How does one protein grip a surface where charged and greasy side chains lie close together? Our target, a multi-ubiquitin domain-containing protein from Bacillales, presents an arginine-bearing strand beside a helical patch of aliphatic and aromatic residues. A binder must displace water from this site while compensating any polar groups it buries.

The target sequence is: MQEEKKEHQVQIYLNSRPRIVDKEKLSFRDVIVLYYGSYDENPNVAYTVSHKRNEHTPSVSMVDGDEVQVKEGMMFSVSKTDKS

We start from this nanobody (VHH), numbered sequentially rather than by an antibody scheme: QVQLVESGGGLVQAGGSLRLSCAASGNISKFFVAGWYRQTPGSQRELVATINNGKVVKAGNTNYVDSVKGRFTISGDNAKNTVYLQMSSLKPEDTAVYYCNLEELPEGGGPPDEYWGQGTQVTVSS

This is the structural model for those sequences.
């Protein structure tokens, strides 16, 4: 069953940078790690994550605990703010 | 500053092999994401292969578009600050300018720094 995940590789865009992922779903934290390399647990750090199916569809915001089904060509926006 | 220099392109017969190299100069500690892209005349630059050190991608951390899977292998050599694309079973449709791309995580925790090479031509004759 593990090998079936590799056959479902999908290209997405993360802040306009293409990425190939092999997961069927991406969580809020997955998107952050994919772009920043890690999730900062510091409570002064806030993340903004959104996705859209293509450039012509509205953005949908994500919060911690959310997941989204990955589709070819999905566009993710991700940023962080330090409140300190 | 980091500069990327691609090499290894050229003219090759269909079915042949080439190894592209992307040497980084300057002060790079470790890449976070490395990738090879290609562009044909009249088309947008497309992703070919990536190495990703993030936790989201699978074990082995390399990924390929379907059209090159099983024929191309991306690898890296941190000691030489170099990323490779081994291309085998080349087809005329692989003809393109190949660009390497590296991303490095800044110490301050901001967006990854992104670097591009100048490109190297690969031409596959029938």
């Amino acid at each position: 069953m593990q090998e079936e995940k590799k056959e479902h590789q999908v290209q997405i865009y993360l802040n306009s940078r293409p990425r190939i992922v092999d997961k069927e779903k991406l969580s809020f934290r997955d998107v952050i790690v994919l772009y920043y390399g890690s999730y900062d647990e510091n409570p002064n750090v806030a993340y903004t994550v959104s996705h859209k199916r293509n450039e012509h569809t509205p953005s949908v915001s994500m919060v911690d605990g959310d997941e989204v089904q990955v589709k070819e060509g999905m566009m993710f926006s991700v940023s962080k703010t330090d409140k300190s | 500053q980091v500069q990327l220099v691609e090499s290894g392109g050229g003219l090759v017969q269909a079915g042949g092999s080439l190894r592209l190299s992307c040497a980084a100069s300057g002060n790079i500690s470790k890449f976070f994401v490395a990738g090879w892209y290609r562009q044909t005349p009249g088309s947008q630059r497309e992703l070919v292969a990536t190495i990703n050190n993030g936790k989201v991608v699978k074990a082995g951390n390399t990924n390929y578009v379907d059209s090159v899977k099983g024929r191309f292998t991306i690898s890296g050599d941190n000691a030489k600050n170099t990323v490779y694309l081994q291309m085998s079973s080349l087809k005329p449709e692989d003809t393109a300018v190949y660009y390497c791309n590296l991303e490095e995580l800044p110490e301050g925790g901001g967006p990854p720094d992104e670097y591009w090479g100048q490109g190297t031509q690969v031409t596959v004759s029938s």

All structures here, and all judgments of whether an edit helps or harms binding, are computed rather than measured. Edits are always to the binder, and each mutant is built on and compared with the current lead, the best design so far.

We begin with K58G+E114P. Lys58 in CDR2 rests against target Lys6 and Asp22, and Glu114 in CDR3 against target Arg17. The predicted verdict is stabilizing for binding, and this mutant becomes the current lead. Gly58 forms a backbone-to-backbone hydrogen bond with target Asp22, which also bonds to the backbone of binder Ala59, while Pro114 keeps the arginine contact. Glycine may let the main chain approach more easily, though neither edit can be credited alone.

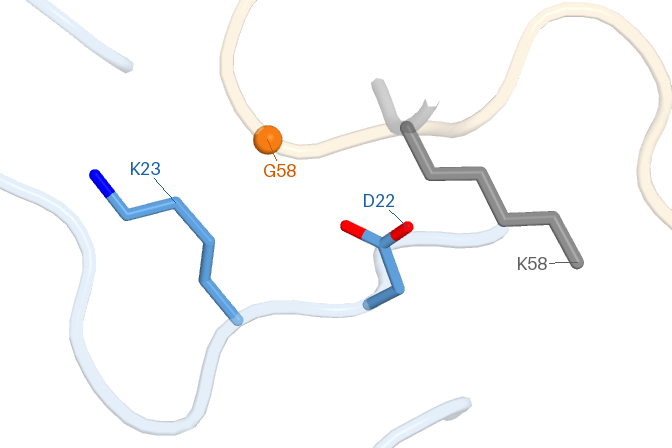
K58G is shown with target Asp22 and Lys23, the old side chain in gray, the new residue in orange and target residues in blue. In every panel, a dashed line is a polar contact in that particular model; some don't hold up in repeat predictions, and the text doesn't count them.

V33F+G58A changes that hydrogen-bonded glycine along with binder Val33 in CDR1, which only grazes target Arg19. Where these edits are made, predicted affinity slips. Phe33 reaches the arginine, but Ala58 has no lasting contact. Losing the backbone bond may outweigh the added packing.

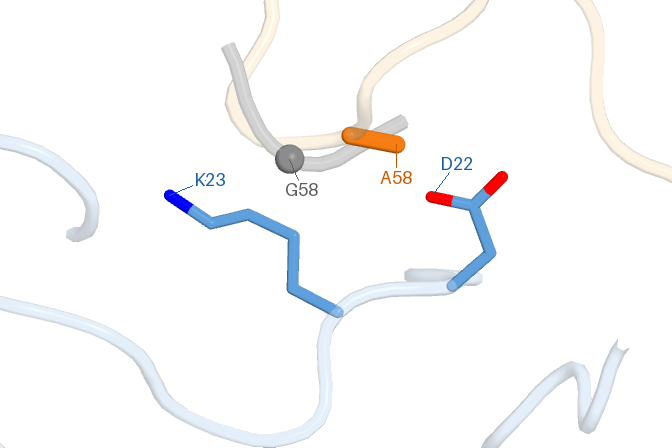
G58A is shown with target Asp22 and Lys23.

V33Y+G58K revisits the same residues, facing target Arg19 and Asp22. On this prediction, the pair would make binding weaker. Tyr33 lies against the arginine, but the restored lysine holds nothing steadily. Again, a new ring seems not to repay the contacts lost.

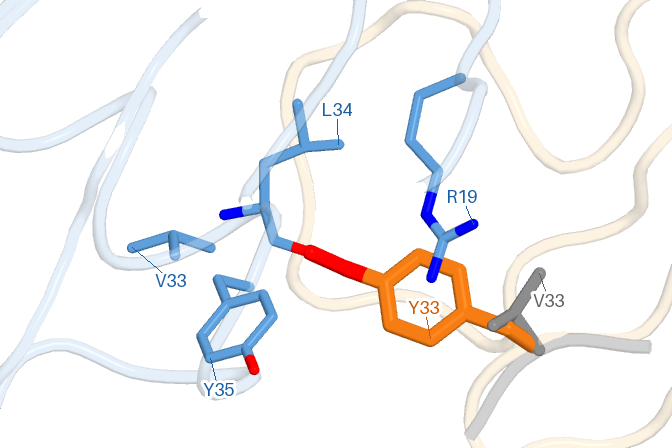
V33Y appears with target Arg19, Val33, Leu34 and Tyr35.

V57P replaces a CDR2 valine that touches target Asp30. Swapping in proline is expected to give a stronger binder, and the edit joins the current lead. Pro57 meets both Asp30 and Val33 of the target, and binder Val56 settles onto target Leu34. Proline restricts the backbone, plausibly holding the loop in a shape that suits the helix.

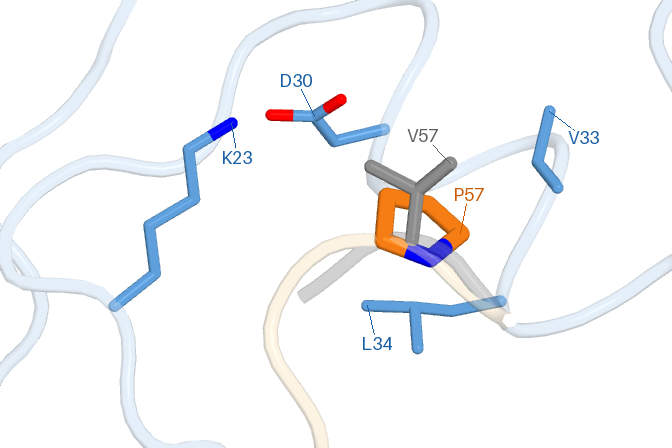
V57P appears with target Lys23, Asp30, Val33 and Leu34.

V33D+G58L alters the valine near target Arg19 and the glycine bonded to target Asp22. The pair is a large predicted loss for binding. No reliable bound arrangement emerges, so contacts cannot explain the result. Placing an acid near an arginine evidently guarantees nothing.

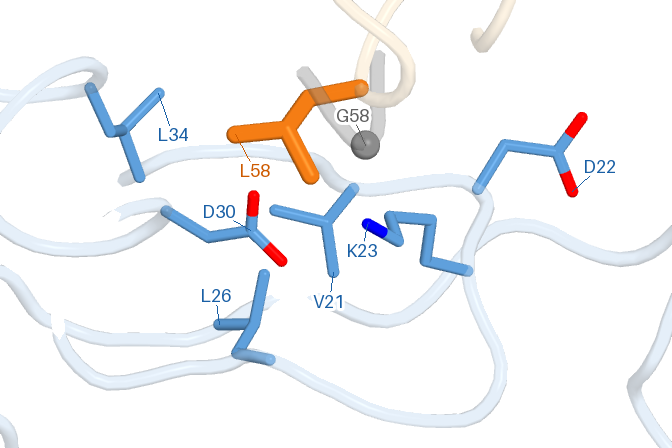
G58L is drawn with target Val21, Asp22, Lys23, Leu26, Asp30 and Leu34.

G58L+E103F replaces the same glycine and CDR3's Glu103, which forms salt bridges with target Arg17 and Arg19. The computed verdict is strongly destabilizing, again without a trustworthy pose. Phenylalanine cannot balance the arginines' charge, but Leu58, shared with the previous mutant, could also be responsible.

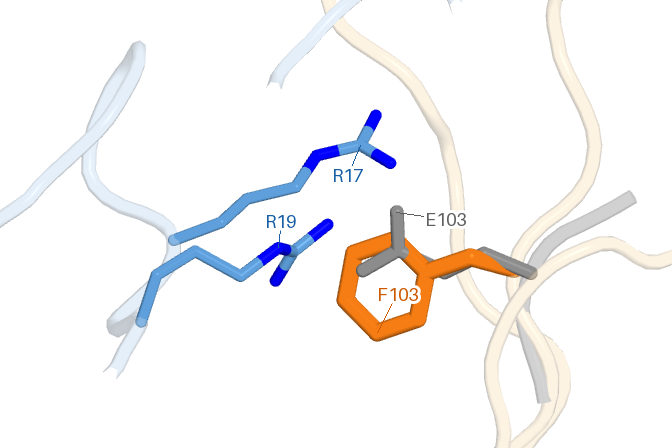
E103F is overlaid on the earlier pose, with target Arg17 and Arg19.

P112Y removes a CDR3 proline that leans on target Tyr35 and hydrogen-bonds through its backbone to target Arg17. With this edit, modelled affinity falls. Tyr112 merely brushes the arginine, and both original interactions disappear. Proline probably helps position this stretch of backbone.

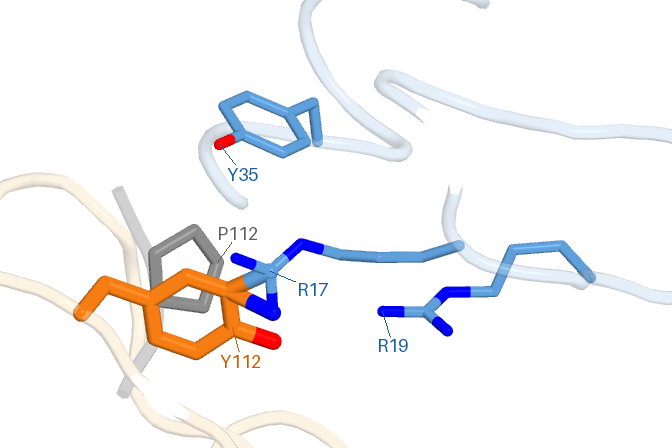
P112Y is shown with target Arg17, Arg19 and Tyr35.

F32N+P57Y changes two residues at the helical patch: Phe32 in CDR1 covers target Leu34, Tyr35 and Gly37, while Pro57 touches target Asp30 and Val33. By this prediction, binding would be much weaker. Asn32 hydrogen-bonds to the backbone of target Tyr35, but Tyr57 finds no stable partner, the binder shifts, and CDR2's backbone bonds to target Asp22 vanish. New polar contacts apparently cannot replace the earlier fit.

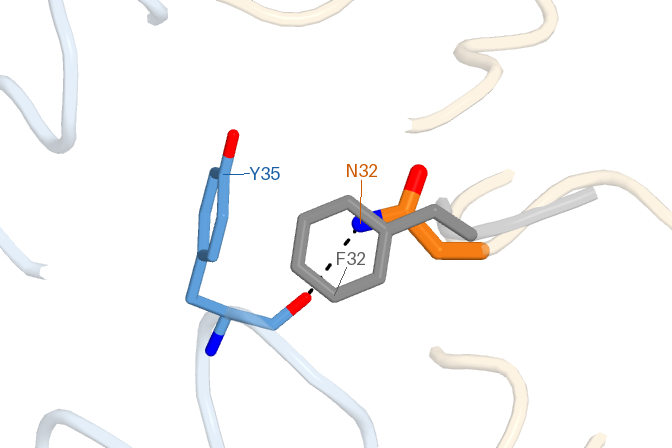
F32N is shown with target Tyr35.

P111I+P112N replaces both CDR3 prolines that rest on target Tyr35. The swap is predicted to leave a weaker binder. Asn112 retains the backbone bond to target Arg17, so that bond does not require proline. However, Ile111 disengages and binder Gly109 loses its bond to target Lys80, suggesting that the prolines organize the surrounding loop.

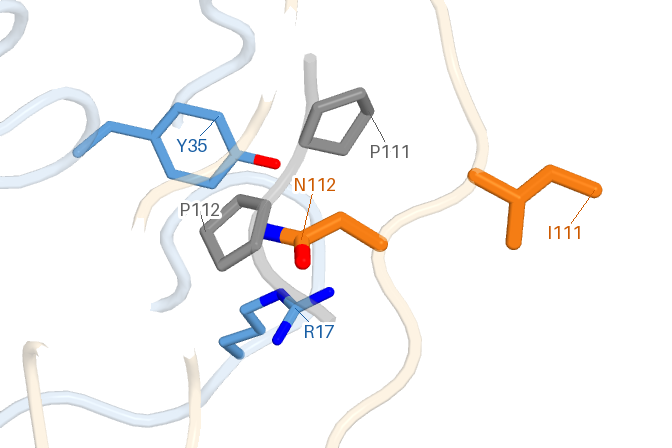
P111I+P112N appears with target Arg17 and Tyr35.

V56A+G58K shortens the valine on target Leu34 and replaces the glycine bonded to target Asp22. This is a computed loss for binding. Here Lys58 keeps the backbone bond and touches target Leu26 and Asp30, so glycine is not essential to that bond. Ala56 hardly reaches the leucine, and reduced hydrophobic burial may contribute, as may the packing lost on target Arg17.

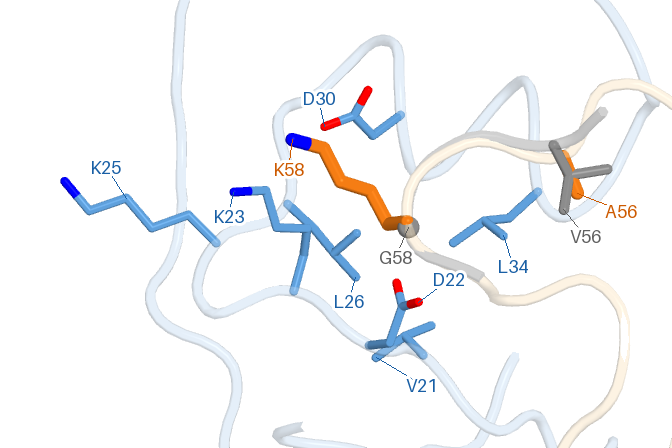
V56A+G58K appears with target Val21, Asp22, Lys23, Lys25, Leu26, Asp30 and Leu34.

E103D+P111I shortens the acid that bridges target Arg17 and Arg19 and removes a proline from target Tyr35. The predicted verdict is strongly destabilizing. Asp103 keeps both salt bridges but no longer packs against Arg17, Ile111 meets target Asn15 instead, and binder Phe32 loses its helix contacts. Charge pairing alone seems insufficient, though we cannot divide the blame between the edits.

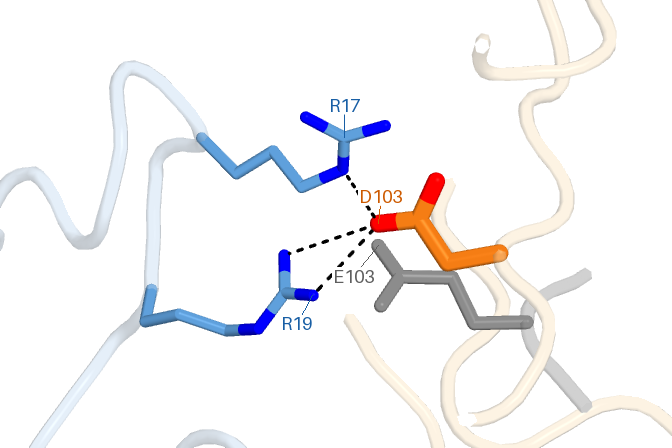
E103D is drawn with target Arg17 and Arg19.

G109Q adds a side chain where the CDR3 backbone hydrogen-bonds to target Lys80. With glutamine here, predicted affinity drops. Gln109 makes no persistent contact, and binder Pro112 leaves target Tyr35. Glycine may permit a turn that larger residues adopt less readily.

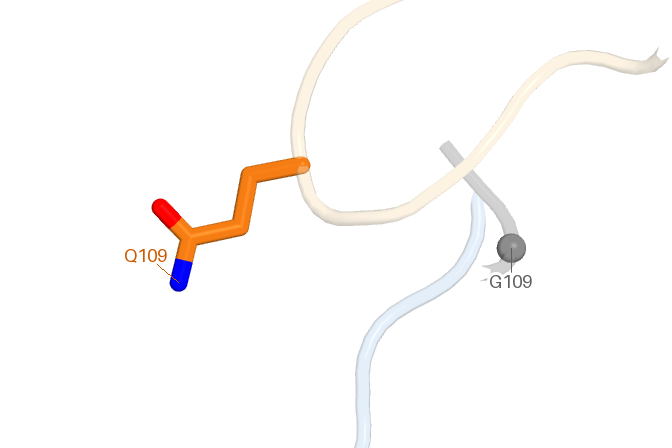
G109Q is shown with no target residue near enough to draw.

V33I+N52R enlarges the valine that skims target Arg19 and replaces a CDR2 asparagine with no regular partner. On this prediction, binding would be stronger, and both edits enter the current lead. Ile33 now packs against the arginine, binder Val56 gains target Val33, and the backbone of binder Tyr64 bonds to target Gln9. Arg52 sits near the like-charged target Arg19, which is ordinarily unfavorable. Better packing is therefore the easier explanation, but neither edit is tested alone.

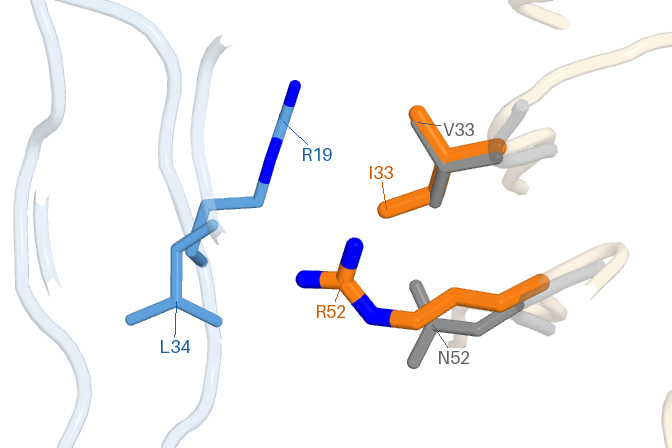
V33I+N52R is shown with target Arg19 and Leu34.

G109K returns to the glycine bonded to target Lys80. Swapping in lysine is expected to leave a far weaker binder. The hydrogen bond goes, Lys109 scarcely meets the target lysine, and CDR2 loses some helix contacts. Since neutral glutamine also loses this bond, altered loop shape is the likely common cause, perhaps compounded here by charge repulsion.

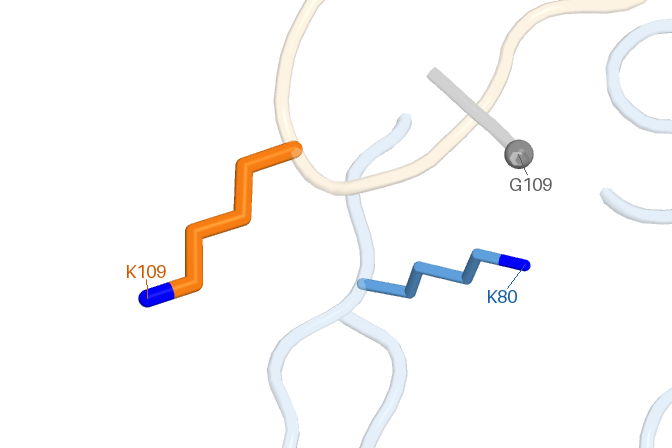
G109K is shown with target Lys80.

F32H+G109K combines that edit, at the bond to target Lys80, with a change to the ring lying on target Tyr35 and Gly37. The pair is a large modelled loss for binding. His32 only skims the patch, and Lys109 is unengaged. Because G109K alone is already very costly, we learn little about histidine itself.

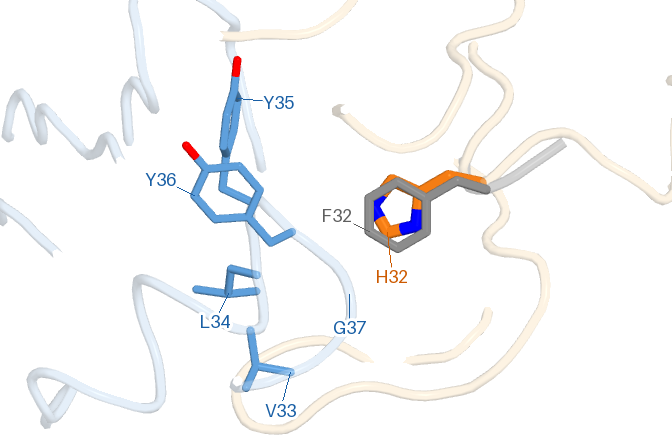
F32H appears with target Val33, Leu34, Tyr35, Tyr36 and Gly37.

V56L+A59P alters the valine on target Val33 and Leu34 and an alanine lightly touching target Ile20, Asp22 and Leu34. The computed verdict is sharply destabilizing. Leu56 only brushes target Gly37, Pro59 has no steady partner, and binder Gly58 loses its backbone bond. Extra bulk, a misplaced backbone restraint or both may distort CDR2.

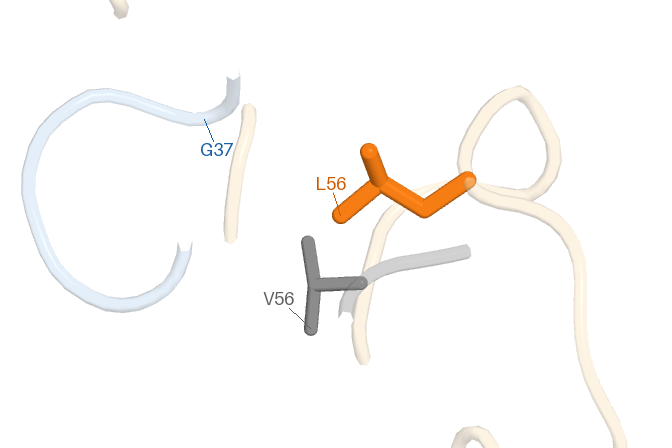
V56L is drawn with target Gly37.

F32L+L105I replaces the phenylalanine on target Tyr35 and Gly37 and a CDR3 leucine at the fringe of target Tyr36 and Gly37. Where these edits are made, predicted affinity is about preserved, and the current lead stays. Both new side chains contact target Tyr36, and binder Arg52 bonds to the backbone of target Leu34, while binder Val56 and Pro57 give up some helix packing. Gains and losses appear to cancel.

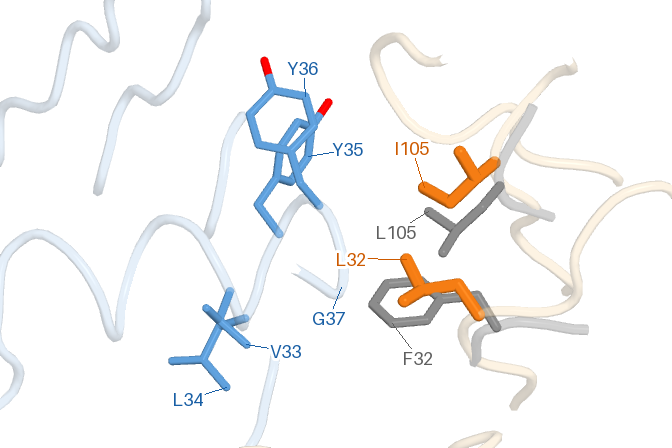
F32L+L105I appears with target Val33, Leu34, Tyr35, Tyr36 and Gly37.

The best design overall carries V33I+N52R+V57P+K58G+E114P. Its interface is confidently modelled, and it is predicted to bind far better than the start. Its sequence is: QVQLVESGGGLVQAGGSLRLSCAASGNISKFFIAGWYRQTPGSQRELVATIRNGKVPGAGNTNYVDSVKGRFTISGDNAKNTVYLQMSSLKPEDTAVYYCNLEELPEGGGPPDPYWGQGTQVTVSS

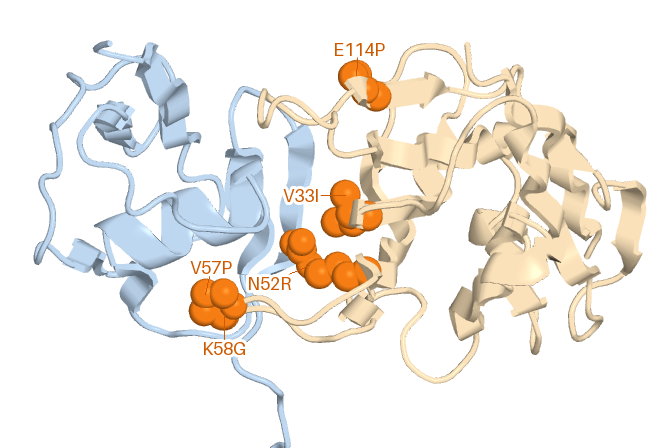
The whole final complex shows the target in pale blue and the binder in pale orange, with side chains that differ from the start as orange spheres.

What, then, does this target want? Along its strand, the predictions favor binder Glu103 pairing with target Arg17 and Arg19, flanked by nonpolar packing from Ile33 and Pro114, with framework Tyr37 and Leu47 covering target Pro18. At the helical patch they favor a hydrophobic residue at binder position 32 and a compact CDR2 of Val56, Pro57 and Gly58, whose backbone meets target Asp22. In CDR3 they favor Gly109 beside target Lys80, and Pro111 and Pro112 against target Tyr35.

They disfavor long side chains at binder position 109 and tyrosine at 112. Less certainly, since these edits come in pairs, they disfavor replacing Gly58, resizing Val56, making position 32 polar, and shortening or neutralizing Glu103. Above all, the predictions favor added packing that leaves the loops' backbone hydrogen bonds intact.